# Minibinder design review: a bacterial MBL fold metallo-hydrolase

Target sequence: MLNGLRPTRGEPLPFADTIHMRSFTLANGFVVYAAPGAEGAAAPAQYLNHWHEAGFGTGFADAPLHIHADDAKWVERPVTTFSGRQTVDDDFELIPIPGHTPGATAFLWNGYLFTGDSIILDGDEWRAAVLGDSDRAAYIDSLELLKTVEFDVLVPWASSADGPWHSDAADRVARLDAIIERLRRGEDR

Starting binder: MLKLTLKEKEEIIVPLFRIMFALKREIDKNVKSKKERDKLLDEVDNAVLNAVKIVLKTPIKKQ

A model of the two together, with the target as the first chain:
Amino acid sequence: MLNGLRPTRGEPLPFADTIHMRSFTLANGFVVYAAPGAEGAAAPAQYLNHWHEAGFGTGFADAPLHIHADDAKWVERPVTTFSGRQTVDDDFELIPIPGHTPGATAFLWNGYLFTGDSIILDGDEWRAAVLGDSDRAAYIDSLELLKTVEFDVLVPWASSADGPWHSDAADRVARLDAIIERLRRGEDR
Amino acid sequence: MLKLTLKEKEEIIVPLFRIMFALKREIDKNVKSKKERDKLLDEVDNAVLNAVKIVLKTPIKKQ
């Protein structure tokens, strides 16, 4: 299932009872996410889910950074932007999912959906992360869109420190509906 | 004029995230009222992410 996916946990590590952030090297050489202290082989591209990652990600031989145009203003390094749903190299799909941040974008590759902070793992629970400057209505619309996306494994940027870093997506529609209902009730997770 | 290397930015942002998570955990554990808890969590998010924004917008110190 996780064939071709290599996690790199960020350094320095979060507190033991808090959150770990990770980068992932894919079999095609792309890196997904930037995390503190994460490093690995030179990569032809590194894709950031959203702007909160922008302070990290120099450990892959300065791989060319990609981020959604709506989050690009927070990146002082050179960056290539994208803005629409599209597929790169026939196997890496960019799916804008605004809400957590304006430029939040999921990546779909080989049955893995990389959701950044739009869906995080708290133990085995899928949760949202609505912040003070998040757009709740856009977030809900984006989660409704994700119900139409087929994927096998959820891979967030952030996961609880002593829980799994990925989640089987067999019940993805029910899990997404649960988050959407909590957000409609005004909850932030 | 303040400039920071990319390494210095990371060294500042990591503790900011750690403070944010630690404080939010204490709020979740100790504040019983949902309304007051949600307000405090939002205030922590805003305060910390505003500091992160300042660091990210600081010009890069490089040669």

All structures and binding effects described here were computed, not measured.

## 1. L56M+K57N

The L56M+K57N mutant was predicted to bind far worse than the starting design, which served as the first template. In that design, binder L56 on helix 2 rested against target W51 and A54. Binder K57 lay against target W74, hydrogen-bonded to the K73 backbone and formed a salt bridge with E76. The mutant could not be placed reliably. Asparagine lacks lysine's charge and reach, a plausible cost, but methionine may also have contributed.

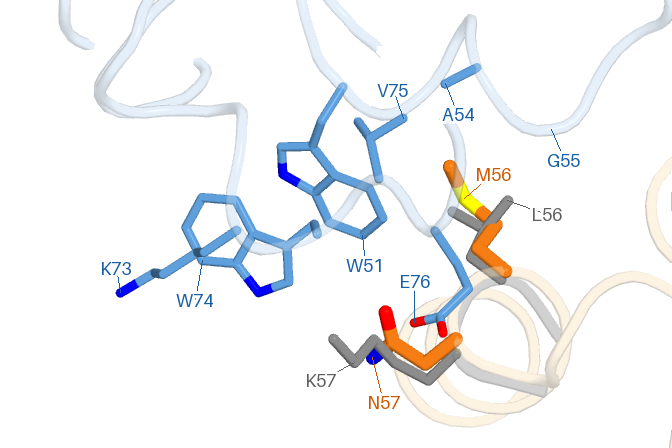
L56M+K57N near target W51, A54, K73, W74 and E76, with old side chains gray, new ones orange and target residues blue. In every panel, a dashed line is a polar contact in that particular model; only those that persist from model to model count as bonds in the text.

## 2. E10M+N46P

E10M+N46P underperformed the template by a wide margin in silico. Binder E10 on helix 1 had contacted target P36 and F56 and hydrogen-bonded to the G37 backbone, while binder N46 only grazed target G132 and D133. No dependable pose emerged. Methionine would probably forfeit the hydrogen bond, and proline could distort helix 2.

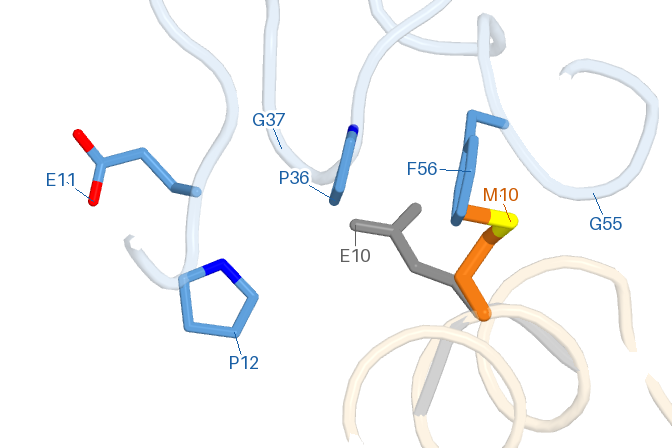
E10M laid onto the template's pose, near target P36, G37 and F56.

## 3. F17I+R18M+T58L

Predicted binding was much worse with F17I+R18M+T58L. Binder F17 and R18 had leaned on target F56 and F15, respectively, and T58 in the binder's terminal loop had scarcely reached target E76. Losing the aromatic pairing with target F56 may have mattered, but the mutant's placement was too uncertain to separate the replacements.

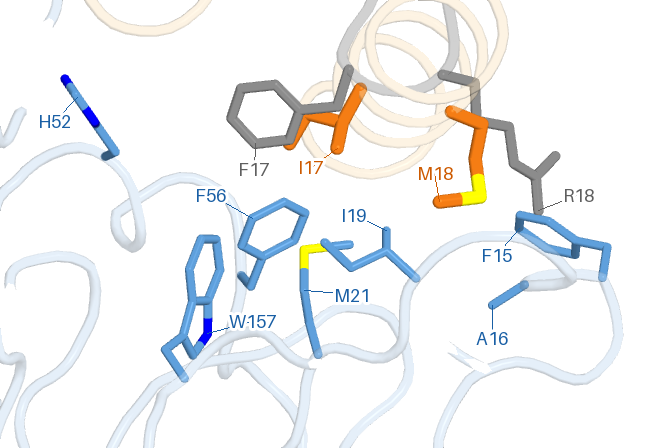
F17I and R18M with target F15, H52 and F56.

## 4. R25H+L56S+K57Y

The combination R25H+L56S+K57Y also underperformed heavily in silico. Binder R25 had no persistent target contact, so the helix 2 replacements were the likelier causes, although no trustworthy pose was available to check. Serine offers little nonpolar surface for target W51 and A54, and tyrosine cannot reproduce lysine's salt bridge with target E76.

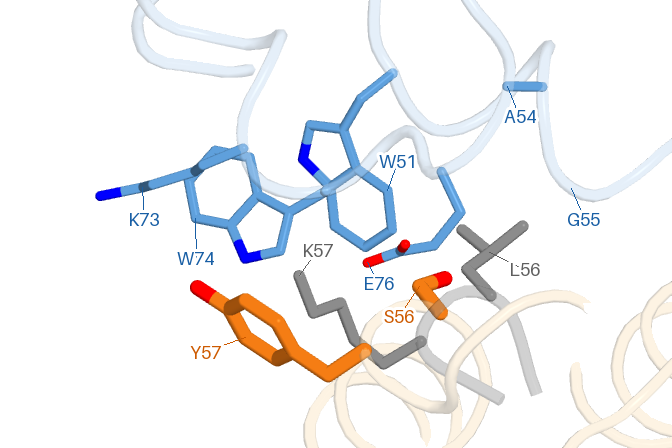
L56S and K57Y beside target W51, A54, W74 and E76.

## 5. L6Y+D45H+L56Y

With L6Y+D45H+L56Y, the binder was predicted to bind far worse. In the template, binder L6 met target T58 and R77, binder D45 met target L131, and binder L56 met target W51 and A54. Each replacement put a bulkier ring at an existing contact, so crowding was a possible explanation, but the mutant's binding mode remained unresolved.

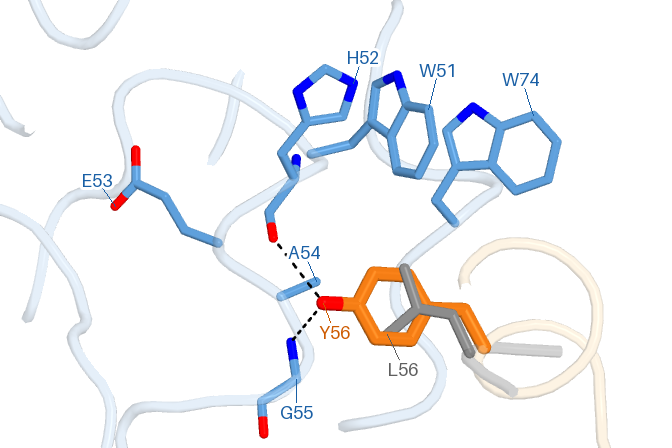
L56Y among target W51, H52, A54 and W74.

## 6. L6S+L49I

In silico, L6S+L49I greatly underperformed the template. Binder S6 gave up leucine's contacts with target T58 and R77, whereas binder I49 kept target H52 and added W51. Elsewhere, binder E10 lost its packing against target P36, and the salt bridge to target E76 passed from binder K57 to K9. Either the smaller residue at 6 or the β-branched isoleucine, which suits a helix less well than leucine, could have unsettled the fit.

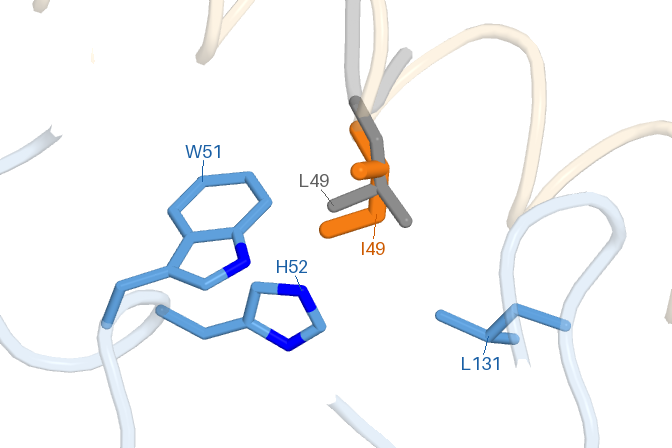
L49I with target W51, H52 and L131.

## 7. E10R+K53D

The double charge reversal E10R+K53D was predicted to bind much worse. It yielded no credible pose, leaving only the old contacts as a guide. An arginine side chain cannot accept a hydrogen bond, as binder E10 presumably did from the target G37 backbone. Aspartate lacks the long aliphatic stem that probably let binder K53 lie against target W51 and W74.

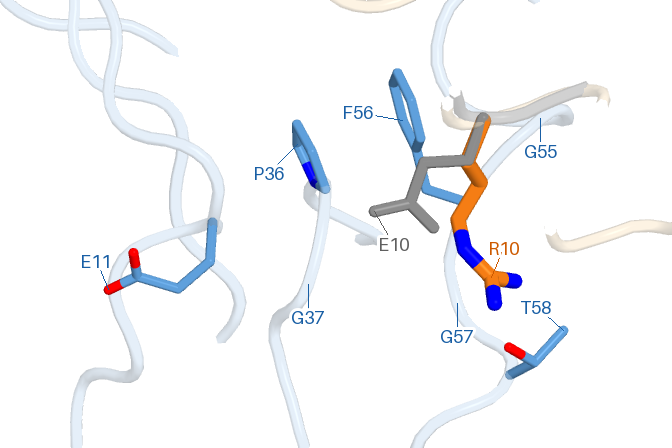
E10R superimposed on the template's pose, beside target P36, G37 and F56.

## 8. D28S+L41V+L56F

D28S+L41V+L56F underperformed severely in silico. Binder S28 lost the salt bridge to target R189, and binder V41 merely brushed target D188. Binder F56 retained target W51 and A54 and reached H52, G55 and W74 too. Binder V52 gained target W51, but binder L49 lost target H52. The wider contacts did not yield a better design, perhaps because the ring displaced L49 or because the salt bridge mattered more.

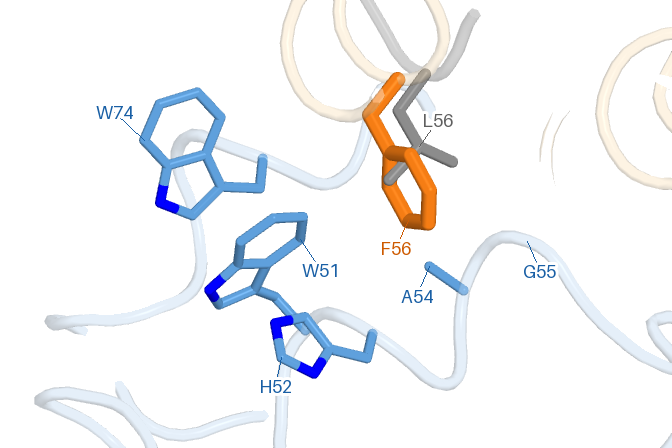
L56F amid target W51, H52, A54, G55 and W74.

## 9. R18A+K24R

R18A+K24R was predicted to bind better than the template. Where binder R18 had contacted only target F15, A18 sat against target L13, P14 and F15, and neighboring binder F17 gained target H52. Binder R24 remained marginal, skimming target V130 as well as L131. A small, helix-favoring side chain plausibly let helix 1 settle against this nonpolar target loop, though neither replacement was tested alone. Both were carried forward in the new template.

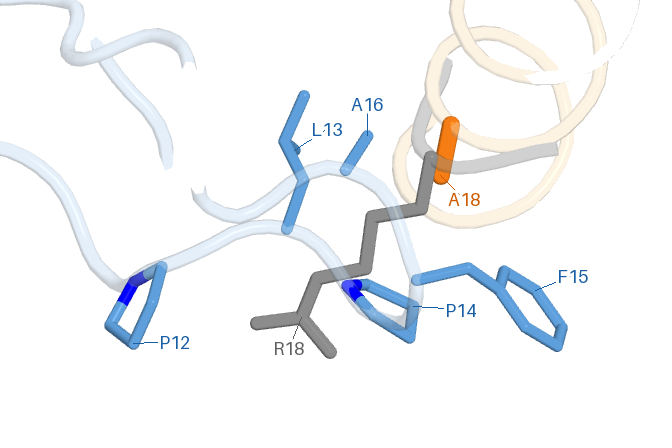
R18A beside target L13, P14 and F15.

## 10. F17S+M20V

Against the updated template, F17S+M20V underperformed markedly in silico. Binder S17 lost the ring's contacts with target H52 and F56 and only grazed target I19 and M21, while binder V20 no longer held target L131. Binder F21 found new partners, but binder D45 lost target G132 and binder L49 lost target H52. Shrinking these two hydrophobic side chains on helix 1 thus appeared to disturb helix 2 as well.

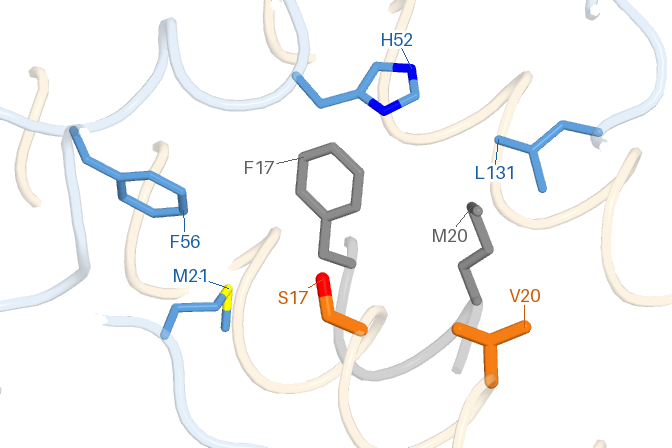
F17S+M20V with target M21, H52, F56 and L131.

## 11. F17I+R24T+D38R

The F17I+R24T+D38R mutant was predicted to bind worse. Binder D38 had been close to the like-charged target D188; R38 formed a salt bridge with it and a hydrogen bond to the target G186 backbone, but approached the positive target R136. Binder I17 and T24 made no lasting contacts, and binder D45 stopped packing against target G132. As in mutants 3 and 10, removing the F17 ring was a likely cost, and it may have masked a benefit from R38.

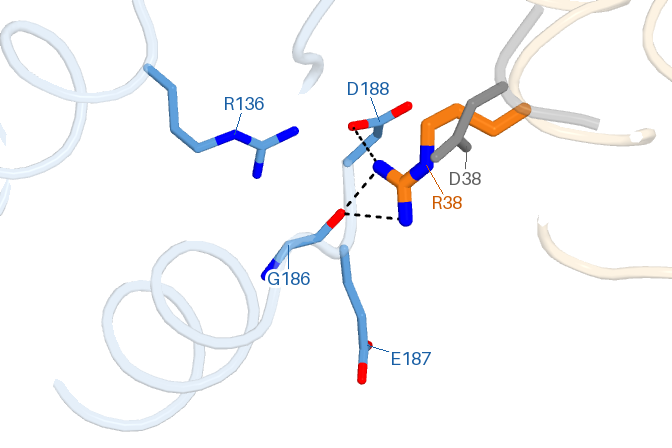
D38R near target R136, G186 and D188.

## 12. E10D+I13V

E10D+I13V, which shortened each side chain by one carbon, strongly underperformed in silico. Binder D10 lost the packing against target P36 and F56 and the hydrogen bonds to the G37 and G57 backbones, keeping just a faint touch on G57. Binder V13 met target G55 instead of F56. The whole binder shifted, with its F21 moving from target I19 to F56. Side-chain reach therefore seemed important at one or both positions.

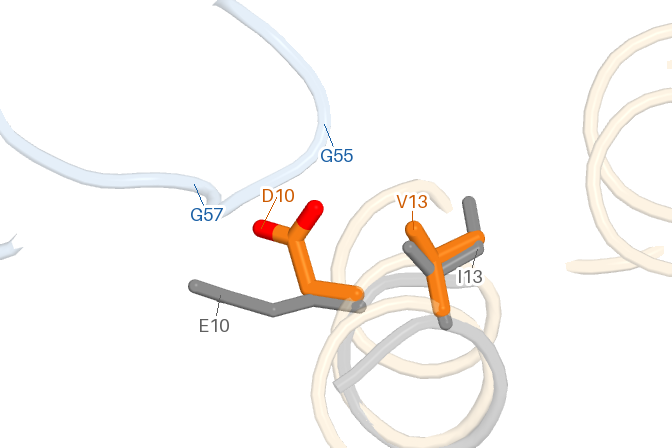
E10D+I13V near target G55 and G57, with the old binder laid onto the new pose.

## 13. I19L+D45E

I19L+D45E was predicted to bind about as well as the template and was not retained. Binder L19 had a lighter contact with target F15 than isoleucine had. Binder E45 no longer packed against target G132, but preserved the hydrogen bond to its backbone and the contact with target L131, suggesting that either acidic side chain could serve here.

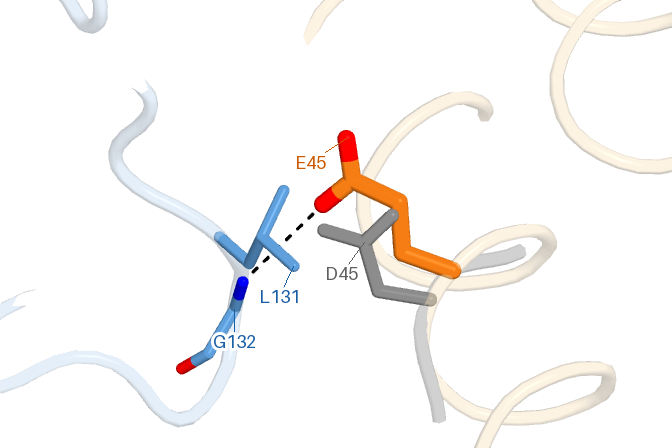
D45E beside target L131 and G132.

## 14. V14L+P15A+K62P

V14L+P15A+K62P outperformed the template in silico. Binder V14 had contacted target P36 and F56; the longer L14 kept P36 and exchanged F56 for target L13 and P14, on the loop already engaged by binder A18. Binder A15, like the proline before it, hardly touched target P14, but may have made helix 1 more regular. Binder position 62 still had no stable contact, and binder K57 lost packing against target E76 while keeping the salt bridge. The gain could not be assigned to one replacement, and all three entered the template.

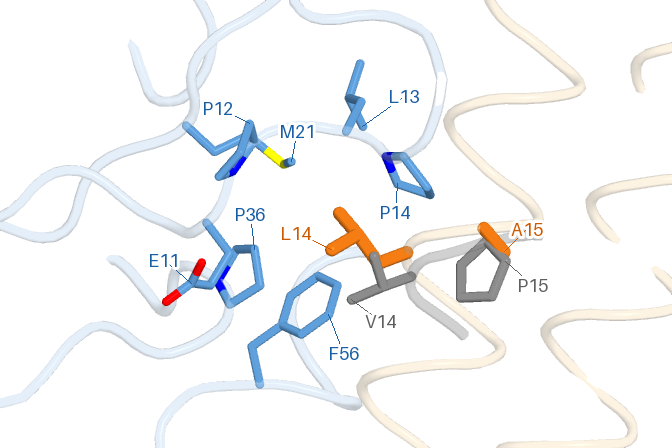
V14L and P15A with target L13, P14, P36 and F56.

## 15. L40K+Q63E

Predicted binding was essentially unchanged by L40K+Q63E, so the template was kept. Neither binder position engaged the target consistently before or after, which probably explained the tolerance for new charges. A hydrogen bond appeared between binder K34 and the target G186 backbone without evident benefit.

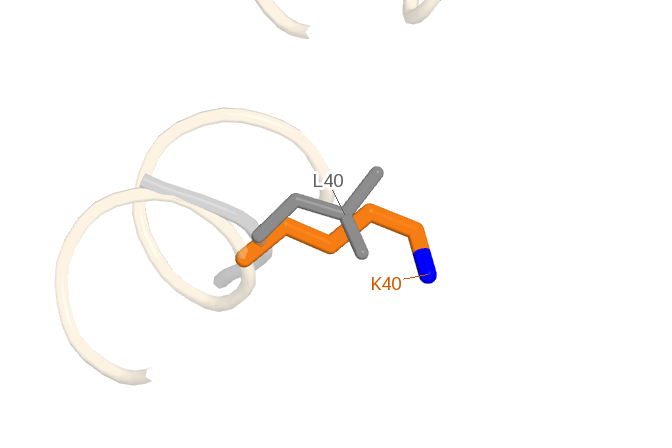
L40K, with no target residue near enough to be drawn.

## 16. L6N+N50D

L6N+N50D performed on a par with the template in silico and was not adopted. Binder N6 lay against target T58 where leucine had met target R77, and binder position 50 stayed out of regular contact. Leucine thus appeared dispensable at 6. This cast some suspicion on L49I in mutant 6, although that mutant had serine at 6 and an earlier template.

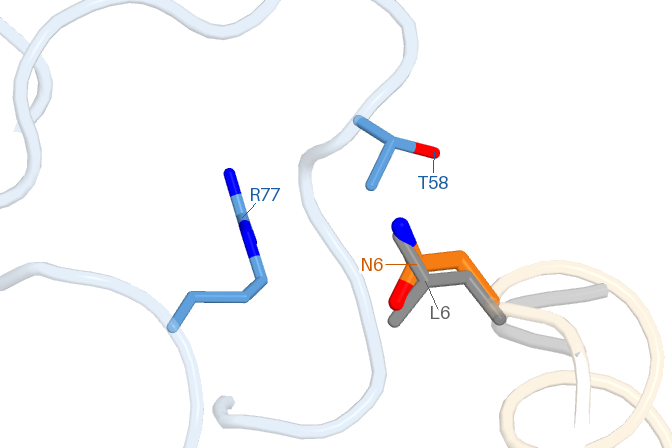
L6N with target T58 and R77.

## 17. A15M+D45L+L49F

Far worse binding was predicted for A15M+D45L+L49F, and no reliable complex was obtained. Binder A15 had been peripheral, whereas binder D45 had contacted target L131 and G132, and binder L49 had rested on target W51 and H52. A leucine side chain at 45 cannot hydrogen-bond to the G132 backbone, and phenylalanine at 49 may have crowded the two target rings.

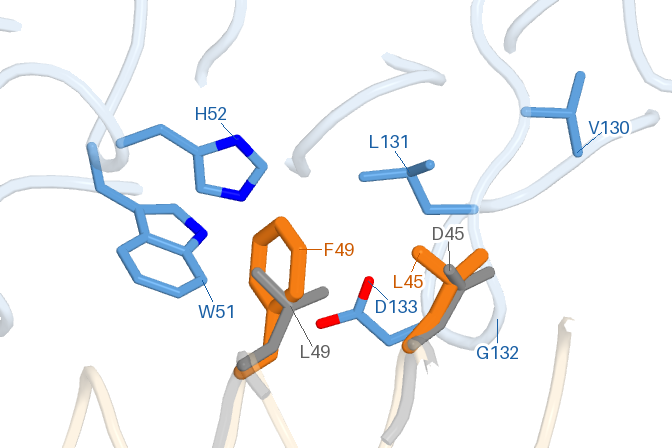
D45L and L49F laid onto the template's pose, near target W51, H52, L131 and G132.

## 18. F17Q+M20K+L41R

F17Q+M20K+L41R underperformed the template drastically in silico. Binder F17 had bridged target H52 and F56, while binder M20 and L41 only skirted target L131 and D188, respectively. The mutant's pose was indeterminate. Loss of the F17 ring again offered an explanation, though exchanging three hydrophobic residues for polar or charged ones could also have destabilized the binder's fold.

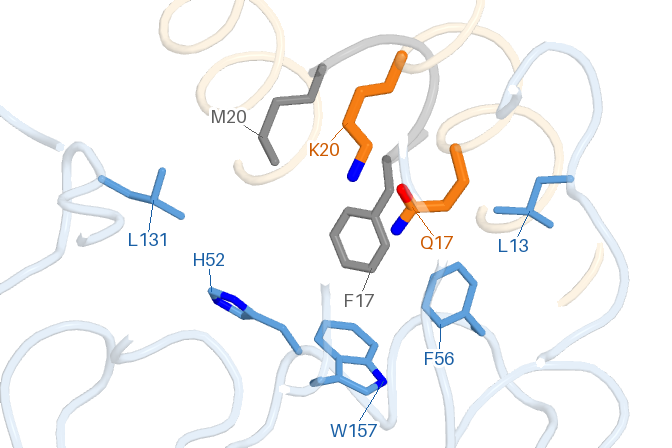
F17Q and M20K near target H52, F56 and L131.

## The best design and what the predictions favored

The best design was mutant 14, which carried V14L+P15A+R18A+K24R+K62P relative to the start. It was predicted to bind far better than the starting design, and its interface was modelled with confidence.

Final binder: MLKLTLKEKEEIILALFAIMFALRREIDKNVKSKKERDKLLDEVDNAVLNAVKIVLKTPIKPQ

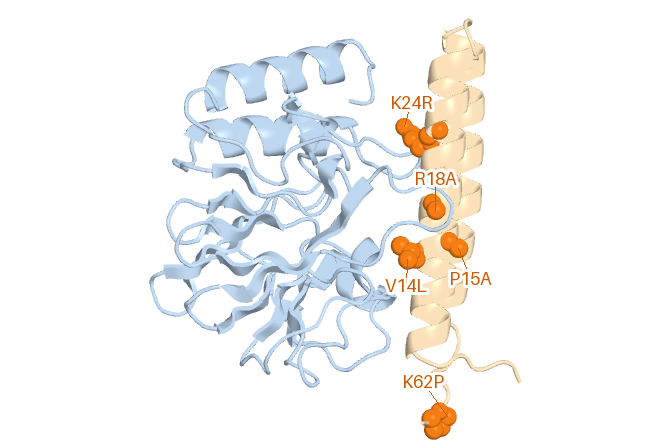
The final complex, with the target pale blue, the binder pale orange and side chains that differ from the start as orange spheres.

On binder helix 1, the predictions favored a mostly nonpolar face fitted to the target's loops. An aromatic F17 met target H52 and F56, supported by binder I13 against F56 and binder F21 against target L13 and I19. A leucine at 14 and a small alanine at 18 covered the target's L13–F15 loop, with alanine replacing proline at 15. At binder position 10, glutamate had the length to reach the target G37 backbone, and binder D28 paired with target R189.

On binder helix 2, they favored an acidic residue at 45 for the target G132 backbone, leucines at 49 and 56 around target W51, and long lysines at 53 and 57 against target W74, with K57 also pairing with target E76. Binder positions 6, 40, 50 and 63 tolerated certain polar or charged replacements.

The predictions argued against removing the binder's F17 ring, shortening E10 and I13 together, reshaping L49 or L56, removing or reversing the interface charges at 10, 28, 45, 53 and 57, and placing proline within helix 2. Every mutant combined replacements, so these preferences remained inferences. Both improvements kept those residues intact and added nonpolar contact with target L13 and P14.